Scientist: The target is the anti-sigma factor antagonist of Streptomyces minutiscleroticus: MTDFHGAADLSQLAVIRTATTTTGTEQVTVLHLHGEIDLYTAPRLRQALTTATARGVPRLVVDLAGVSFTDSSGINALLAAYRATRSRSGWLRLAGLRPAVERAVRFSGLDVVFDCYPTLEQALTA

The starting binder is this nanobody: QVQLVETGGGLVQPGGSLRLSCTASGYTSSTALMNWVRQAPGKGLEWLSGIDLYDGFTFYVDSVKGRFTISRDNAKNTLYLQMNSLQPDDTAVYFCARIDFHDYDGVMRYWGQGTQVTVSS

Predicted complex (target, then binder):
């Protein structure tokens, strides 16, 4: 049994910070992710994505500039969110993919599906 | 355990049309992405179009928009590519590809054997 302080060692986990901003006349949700996305961190990511896409017309940017790694669990979470935004006539954009994350997206075949931008500012003004 | 078989290729004159079919057998999932990919002689693989089986949303590379149409018949487990206004540089082997996404077990990719399309006078 790991002790209680094991949960405090979150250096490998995605840290999720949610912000809301306005671009033009539309409200946009930004999820800032940091760390690694894997089987242990993906549930928190899925919960944040579900919250961001659950109501209204979701307009979502996922800022991946702080993410050094993702496996298929992260890719699947993003795909589910992308599908959810389409079902509500919204959109999802990805920003700041580092090379390892970009390769993971490409190997999954989703590089032609996701709308990817080099920076958060470009994703917000697209 | 998923097998994909492409049909419908052949020889066609410039400006002509063909419809390719890809029939899937074995385990299938409603959460898959299906794609058409081609390989021209001496070149690498070029992704052309995809369809998300979850909701039917379609994707195209810019060079084929307006000429190619991807569609599906879920009852027949069949994917289609309608190709119009074909030109000689569309000559290639066309492959059907399927990508299954699993919550905890990764991405599974399946390929057909391909069907030849030749556009020539």
């Amino acid at each position: 049994m790991t002790d209680f302080h094991g949960a405090a060692d979150l250096s490998q986990l995605a840290v999720i910070r949610t912000a809301t901003t306005t671009t033009g006349t539309e409200q946009v949700t930004v999820l800032h992710l940091h760390g690694e996305i894997d089987l242990y961190t993906a549930p928190r990511l899925r919960q944040a994505l579900t919250t961001a896409t659950a109501r209204g017309v979701p307009r979502l940017v996922v800022d991946l500039a702080g993410v050094s790694f993702t496996d298929s669990s992260g890719i699947n979470a993003l795909l589910a969110a992308y599908r959810a935004t389409r079902s509500r006539s919204g959109w999802l954009r990805l920003a700041g993919l580092r090379p390892a994350v970009e390769r993971a997206v490409r190997f999954s075949g989703l590089d032609v599906v996701f709308d990817c931008y080099p920076t958060l500012e470009q994703a917000l003004t697209a | 355990q998923v097998q994909l078989v492409e049909t419908g290729g052949g020889l066609v004159q410039p400006g002509g049309s063909l419809r390719l079919s890809c029939t899937a057998s074995g385990y299938t999932s409603s959460t898959a992405l299906m794609n058409w990919v081609r390989q021209a002689p001496g070149k690498g693989l070029e992704w052309l179009s995809g369809i998300d089986l979850y909701d039917g949303f379609t994707f195209y590379v810019d060079s084929v928009k307006g000429r190619f149409t991807i569609s599906r018949d879920n009852a027949k487990n069949t994917l289609y590519l309608q190709m119009n206004s074909l030109q000689p540089d569309d000559t290639a082997v066309y492959f059907c590809a399927r990508i299954d996404f699993h919550d905890y077990d990764g991405v599974m990719r399946y390929w057909g054997q391909g069907t030849q399309v030749t556009v020539s006078s």

Where do they meet?

Colleague: On a mostly helical face of the target. The structures and the verdicts on binding are all computed rather than measured. Numbering runs sequentially along each chain, without an antibody scheme.

Target R83 and R86 form a basic patch. In the binder's CDR2, D52 makes salt bridges to both and D55 to R86, while Y54 lies against R83 and F57 against R86. The backbone of T31, in CDR1, hydrogen-bonds to R83.

Binder L33, W47, F59 and F101 cover a largely hydrophobic surface formed by target L79, Y82, L110, V112 and V113. CDR3 also reaches target S72, N76, F107 and S108.

Scientist: What does Y54N, in the binder's CDR2, do?

Colleague: The mutant is predicted to bind much more weakly than the starting design, which remains the incumbent. Tyrosine rests against target R83, whereas with asparagine the binder cannot be placed reliably. A small amide probably cannot replace the broad surface a ring offers arginine.

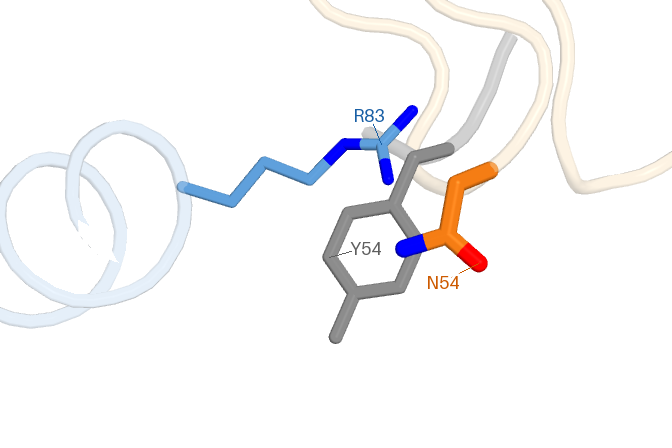
Y54N beside target R83, with the old side chain gray, the new one orange and target residues blue. Here and below, any dashes link polar atoms that lie close in one sampled model; the description keeps to bonds found in a majority of the models.

Scientist: And Y54F+R109H, in CDR2 and CDR3?

Colleague: That is a better predicted binder and becomes the incumbent. F54 still lies against target R83, so that contact needs no hydroxyl. H109 keeps arginine's hydrogen bond to the backbone of target F107 and also nestles against that residue. The added packing may help, but neither mutation can take the credit alone.

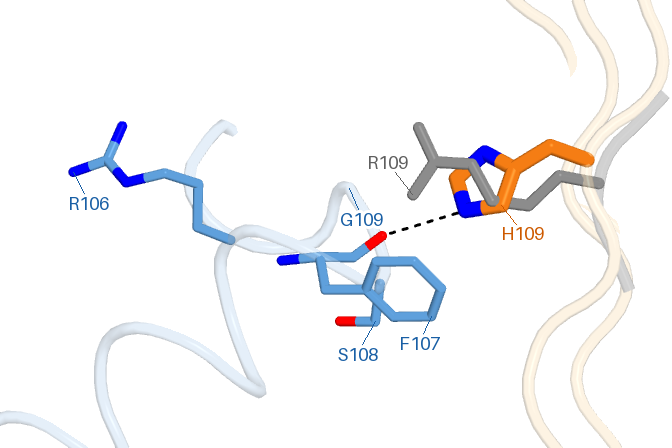
R109H with target R106, F107, S108 and G109.

Scientist: How does F57R, in CDR2, fare on that background?

Colleague: It is predicted to weaken binding, so F57 stays. Arginine keeps the ring's contact with target R86 and adds a hydrogen bond to Y82, but brings two positive charges together. Binder D52 loses its salt bridge to R86, and Y104 its contact with target L39. Repulsion plausibly outweighs the additions, which include binder L33 meeting target V113 and F59 meeting V112.

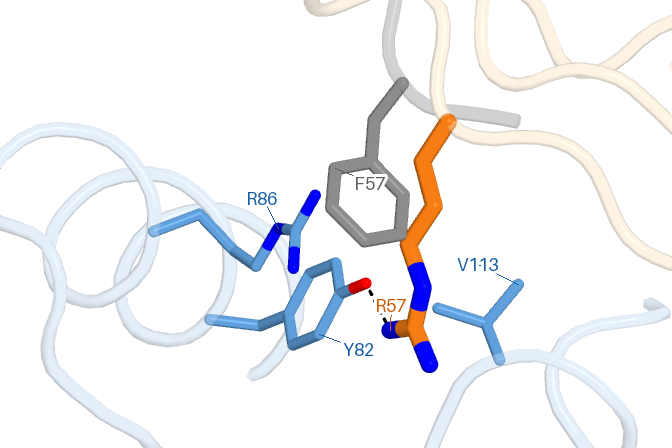
F57R with target Y82, R86 and V113.

Scientist: What about F59L, further along CDR2?

Colleague: A large predicted loss. F59 sits against target V113, and the leucine mutant has no dependable binding mode. Leucine is hydrophobic too, so greasiness alone appears insufficient here.

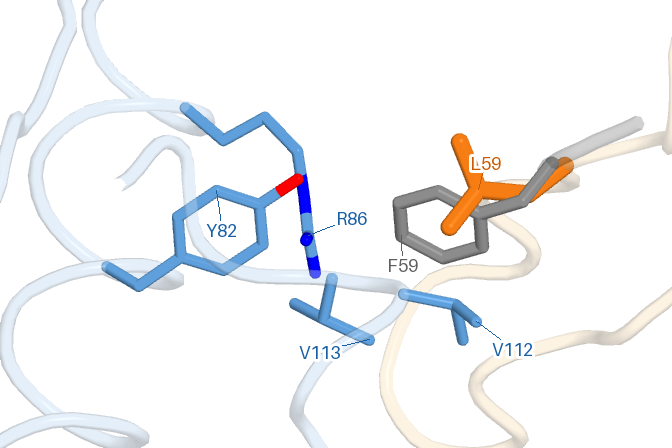
F59L with target Y82, R86, V112 and V113.

Scientist: And F59L+I99T, adding a CDR3 mutation?

Colleague: This too is predicted to bind far more weakly than the incumbent. Besides the ring against target V113, it replaces an isoleucine that grazes target S108 and G109. No convincing complex emerges, so threonine does not rescue F59L.

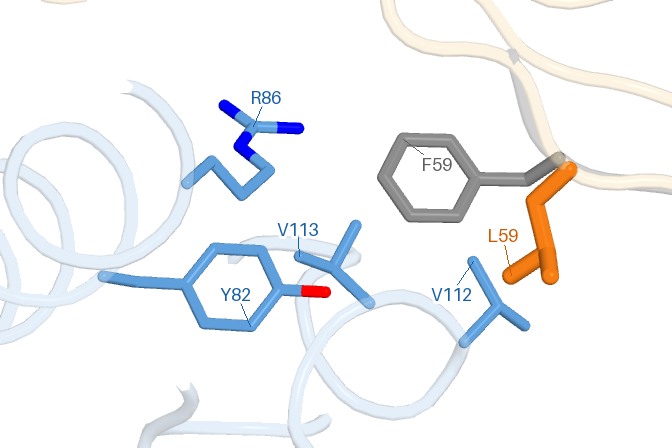
F59L, with the mutant laid onto the earlier design's pose, near target Y82, R86, V112 and V113.

Scientist: What happens with F59Y+V107G, in the same two loops?

Colleague: It is a much poorer predicted binder. In the incumbent, F59 meets target V113 and V107 meets target S108; the mutant's placement is uncertain. A hydroxyl may suit the hydrophobic surface poorly, or glycine may cost packing and loosen CDR3. The pair cannot separate these possibilities.

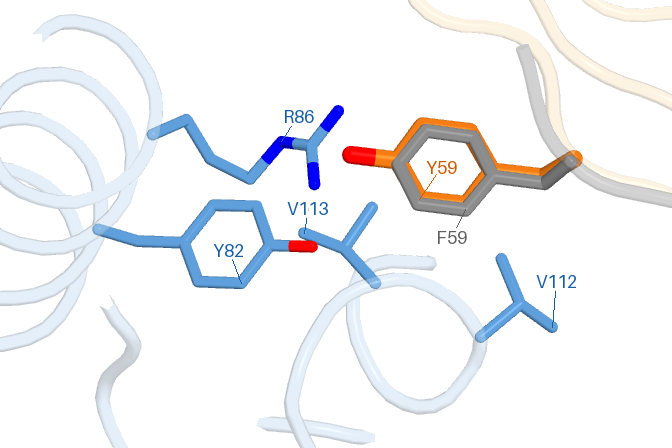
F59Y with target Y82, R86, V112 and V113.

Scientist: What does T31N do in CDR1?

Colleague: It is predicted to bind more tightly, and joins Y54F+R109H in the incumbent. Threonine bonds to target R83 through its backbone, whereas asparagine hydrogen-bonds to both N76 and R83. Its amide can donate and accept hydrogen bonds, which probably suits this polar spot. Binder F101 also gains contact with target I75.

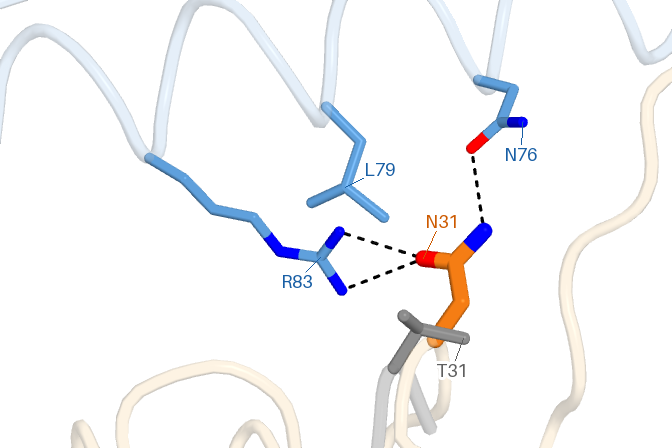
T31N with target N76, L79 and R83.

Scientist: And S30A, next door?

Colleague: Predicted binding is essentially unchanged, and the incumbent keeps serine. S30 only brushes target R83, and alanine makes no lasting contact, so the hydroxyl seems to contribute little.

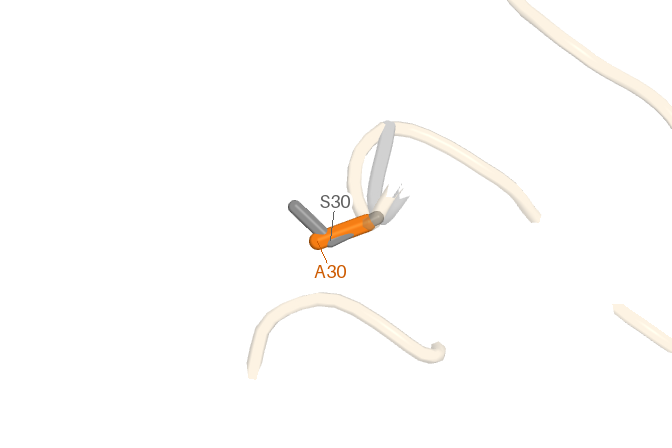
S30A, with no target residue close enough to be drawn.

Scientist: How about N31D+F54R, across CDR1 and CDR2?

Colleague: The pair is predicted to weaken binding greatly. Both original residues engage target R83, N31 also bonds to N76, and the mutant finds no trustworthy orientation. Arginine at binder position 54 could repel R83, while aspartate lacks the amide's hydrogen-bond donor. Either could matter.

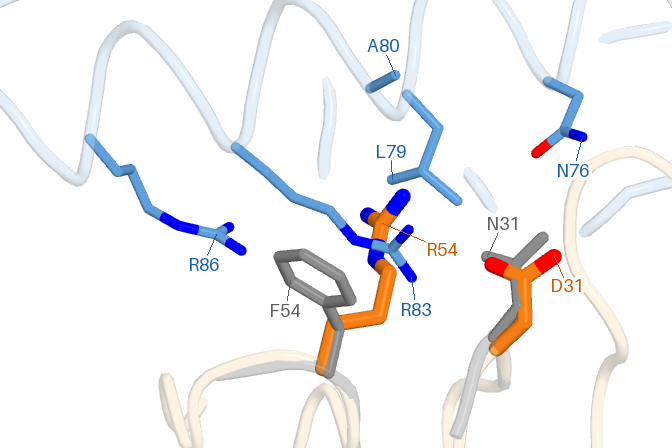
N31D+F54R laid onto the earlier design's pose, with target N76, L79, A80, R83 and R86.

Scientist: What of A32E+H102T, in CDR1 and CDR3?

Colleague: A large predicted loss, with no well-defined complex. In the incumbent, A32 skims target R83 and H102 bonds through its backbone to target S72. Threonine could in principle keep a backbone bond, so these contacts do not explain the result.

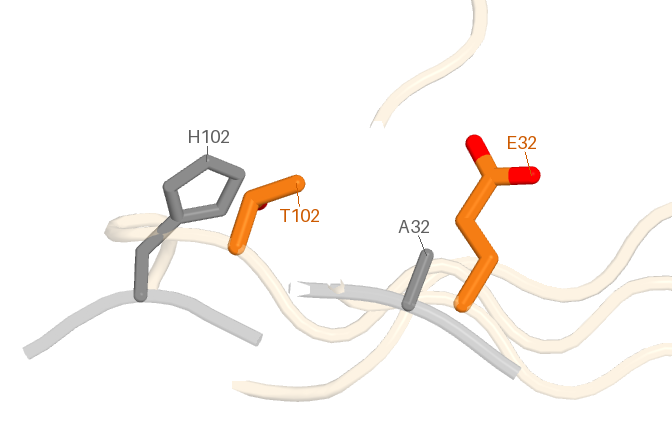
A32E+H102T, with no target residue close enough to be drawn.

Scientist: And N31D+F101V, also in those loops?

Colleague: That mutant is predicted to bind much more weakly. D31 forms a salt bridge with target R83 but gives up the bond to N76. F101 spans target I75, L79, S108 and L110, whereas valine reaches only N76 and L79. CDR3 contacts also rearrange: binder H102 and D103 lose their backbone bonds to target S72, with H102 turning to N76. Reduced hydrophobic coverage is a plausible cause, though F101V is not isolated.

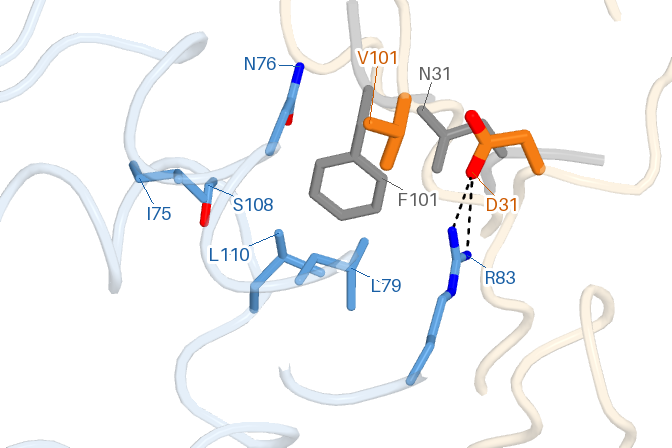
N31D+F101V with target I75, N76, L79, R83, S108 and L110.

Scientist: What does L33E+D103S, another CDR1 and CDR3 pair, give?

Colleague: A far poorer predicted binder, whose position on the target is unresolved. L33 lightly contacts target G109, L110 and V113, probably an awkward setting for a charge. D103 makes a salt bridge to target R46, a backbone bond to S72 and a hydrogen bond to N76, and leans on S73. Short, neutral serine is unlikely to do all that.

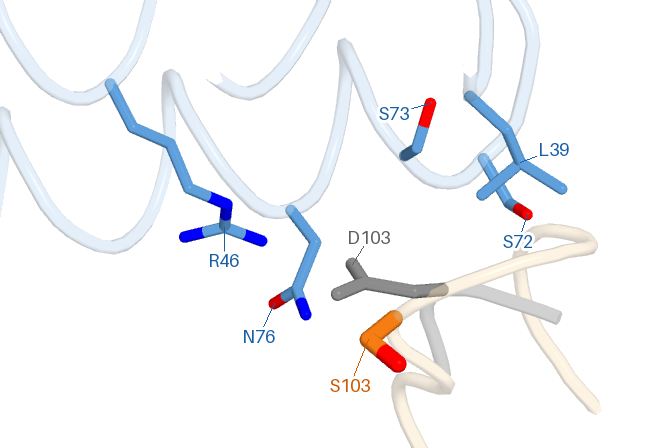
D103S, with the mutant laid onto the earlier design's pose, near target L39, R46, S72, S73 and N76.

Scientist: And D55S+F59Y, both in CDR2?

Colleague: They are predicted to weaken binding sharply. The binder shifts, and neither new residue holds a steady contact, where D55 pairs with target R86 and F59 meets V113 in the incumbent. Binder D52 also loses its bridge to R86, and F101 its contact with I75. Lost charge pairing may contribute, but so may the tyrosine.

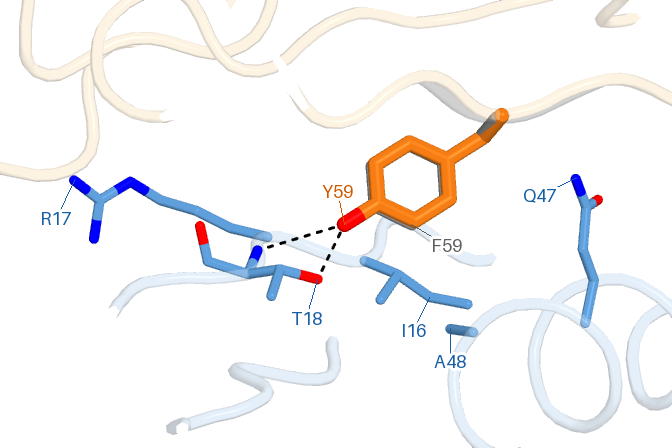
F59Y, with the old binder laid onto the new pose, and target I16, R17, T18, Q47 and A48.

Scientist: What about D52S alone, in that same loop?

Colleague: It brings a large predicted loss. D52 bridges target R83 and R86, and with serine no reliable arrangement appears. As a single mutation, this suggests more directly that a carboxylate engaging both arginines anchors CDR2.

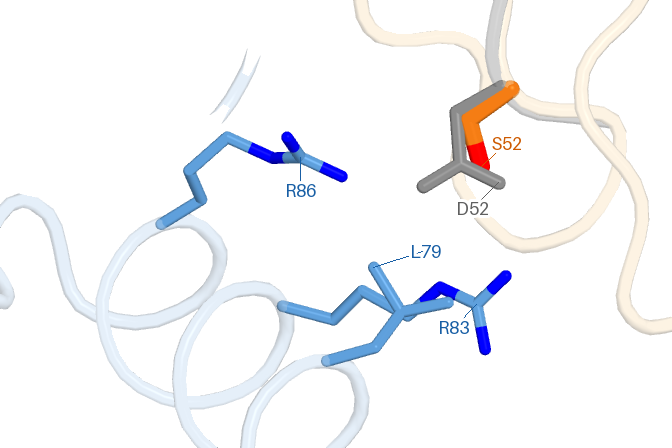
D52S laid onto the earlier design's pose, with target L79, R83 and R86.

Scientist: How does L33V+D103S compare with the incumbent?

Colleague: It is predicted to bind far more weakly. Valine loses leucine's light contacts, and S103 retains only a glancing touch on target N76, without aspartate's links to R46, S72 and S73. Binder N31 lets go of N76, F101 leaves I75, and the H102 backbone switches from S72 to N76. Both D103S mutants fare badly, which points toward the aspartate, although both also alter L33.

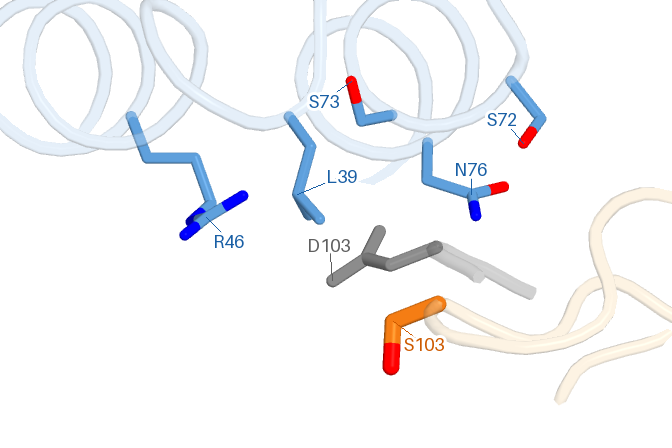
D103S with target L39, R46, S72, S73 and N76.

Scientist: And N31D+H109K, in CDR1 and CDR3?

Colleague: A much poorer predicted binder, with no credible docking. It replaces both the amide bonded to target N76 and R83 and the ring lying against target F107. Every mutant carrying N31D does badly, but each has a second mutation, so the blame remains uncertain.

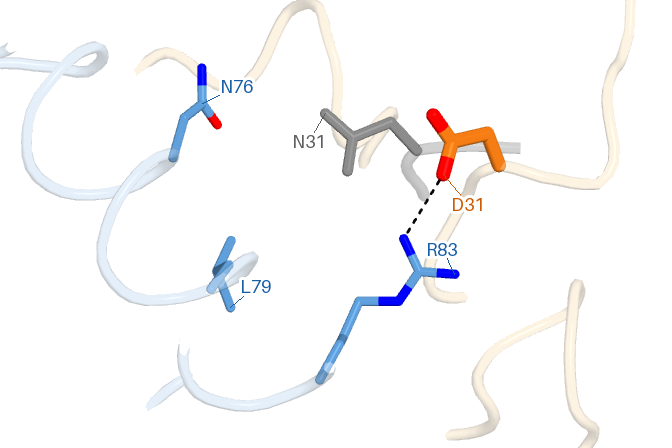
N31D with target N76, L79 and R83.

Scientist: What about F59V+D103M, in CDR2 and CDR3?

Colleague: It is predicted to bind more weakly, so the incumbent stands. V59 loses the ring's contact with target V113 and just grazes V112. M103 merely brushes target S72 and N76, without the salt bridge to R46. Again binder N31 loses N76, F101 loses I75, and H102 switches from S72 to N76. The contacts do not explain why this loss is milder than that of F59L.

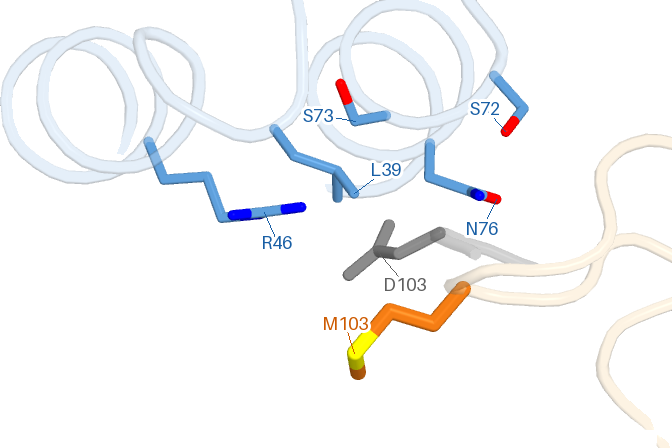
D103M with target L39, R46, S72, S73 and N76.

Scientist: Which design comes out best overall?

Colleague: The one carrying T31N+Y54F+R109H. It is a far better predicted binder than the start, with a confidently modelled interface. Its sequence is: QVQLVETGGGLVQPGGSLRLSCTASGYTSSNALMNWVRQAPGKGLEWLSGIDLFDGFTFYVDSVKGRFTISRDNAKNTLYLQMNSLQPDDTAVYFCARIDFHDYDGVMHYWGQGTQVTVSS

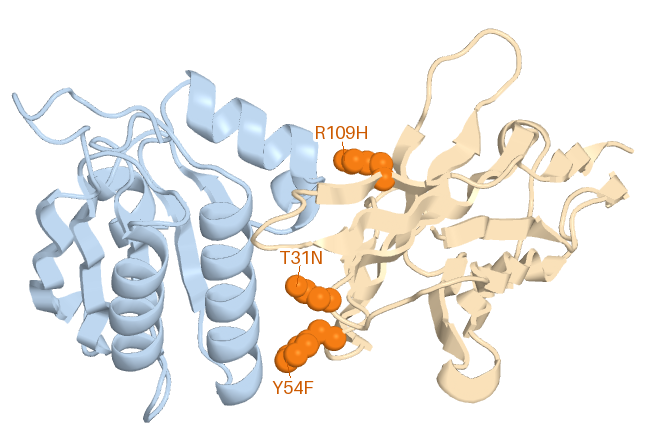
The final complex, with the target pale blue, the binder pale orange and side chains that differ from the start as orange spheres.

Scientist: So what does this target want from a binder?

Colleague: At target R83 and R86, the predictions favor acids flanked by aromatic rings: binder D52 and D55 for salt bridges, and F54 and F57 for packing. They also favor a neutral amide at binder position 31, linking target N76 and R83.

On the hydrophobic surface they favor binder F59 against V113 and F101 across I75, L79 and L110, with framework W47 against V112. In CDR3, D103 ties together target R46, S72 and N76, V107 meets S108, and H109 lies against F107. Single mutations support the choices at positions 31, 52, 54, 57 and 59; the others rest on paired mutations or contacts alone.

The predictions argue against positive charge beside the target's arginines, removing the acids that pair with them, and trading interface rings for smaller side chains, even hydrophobic ones.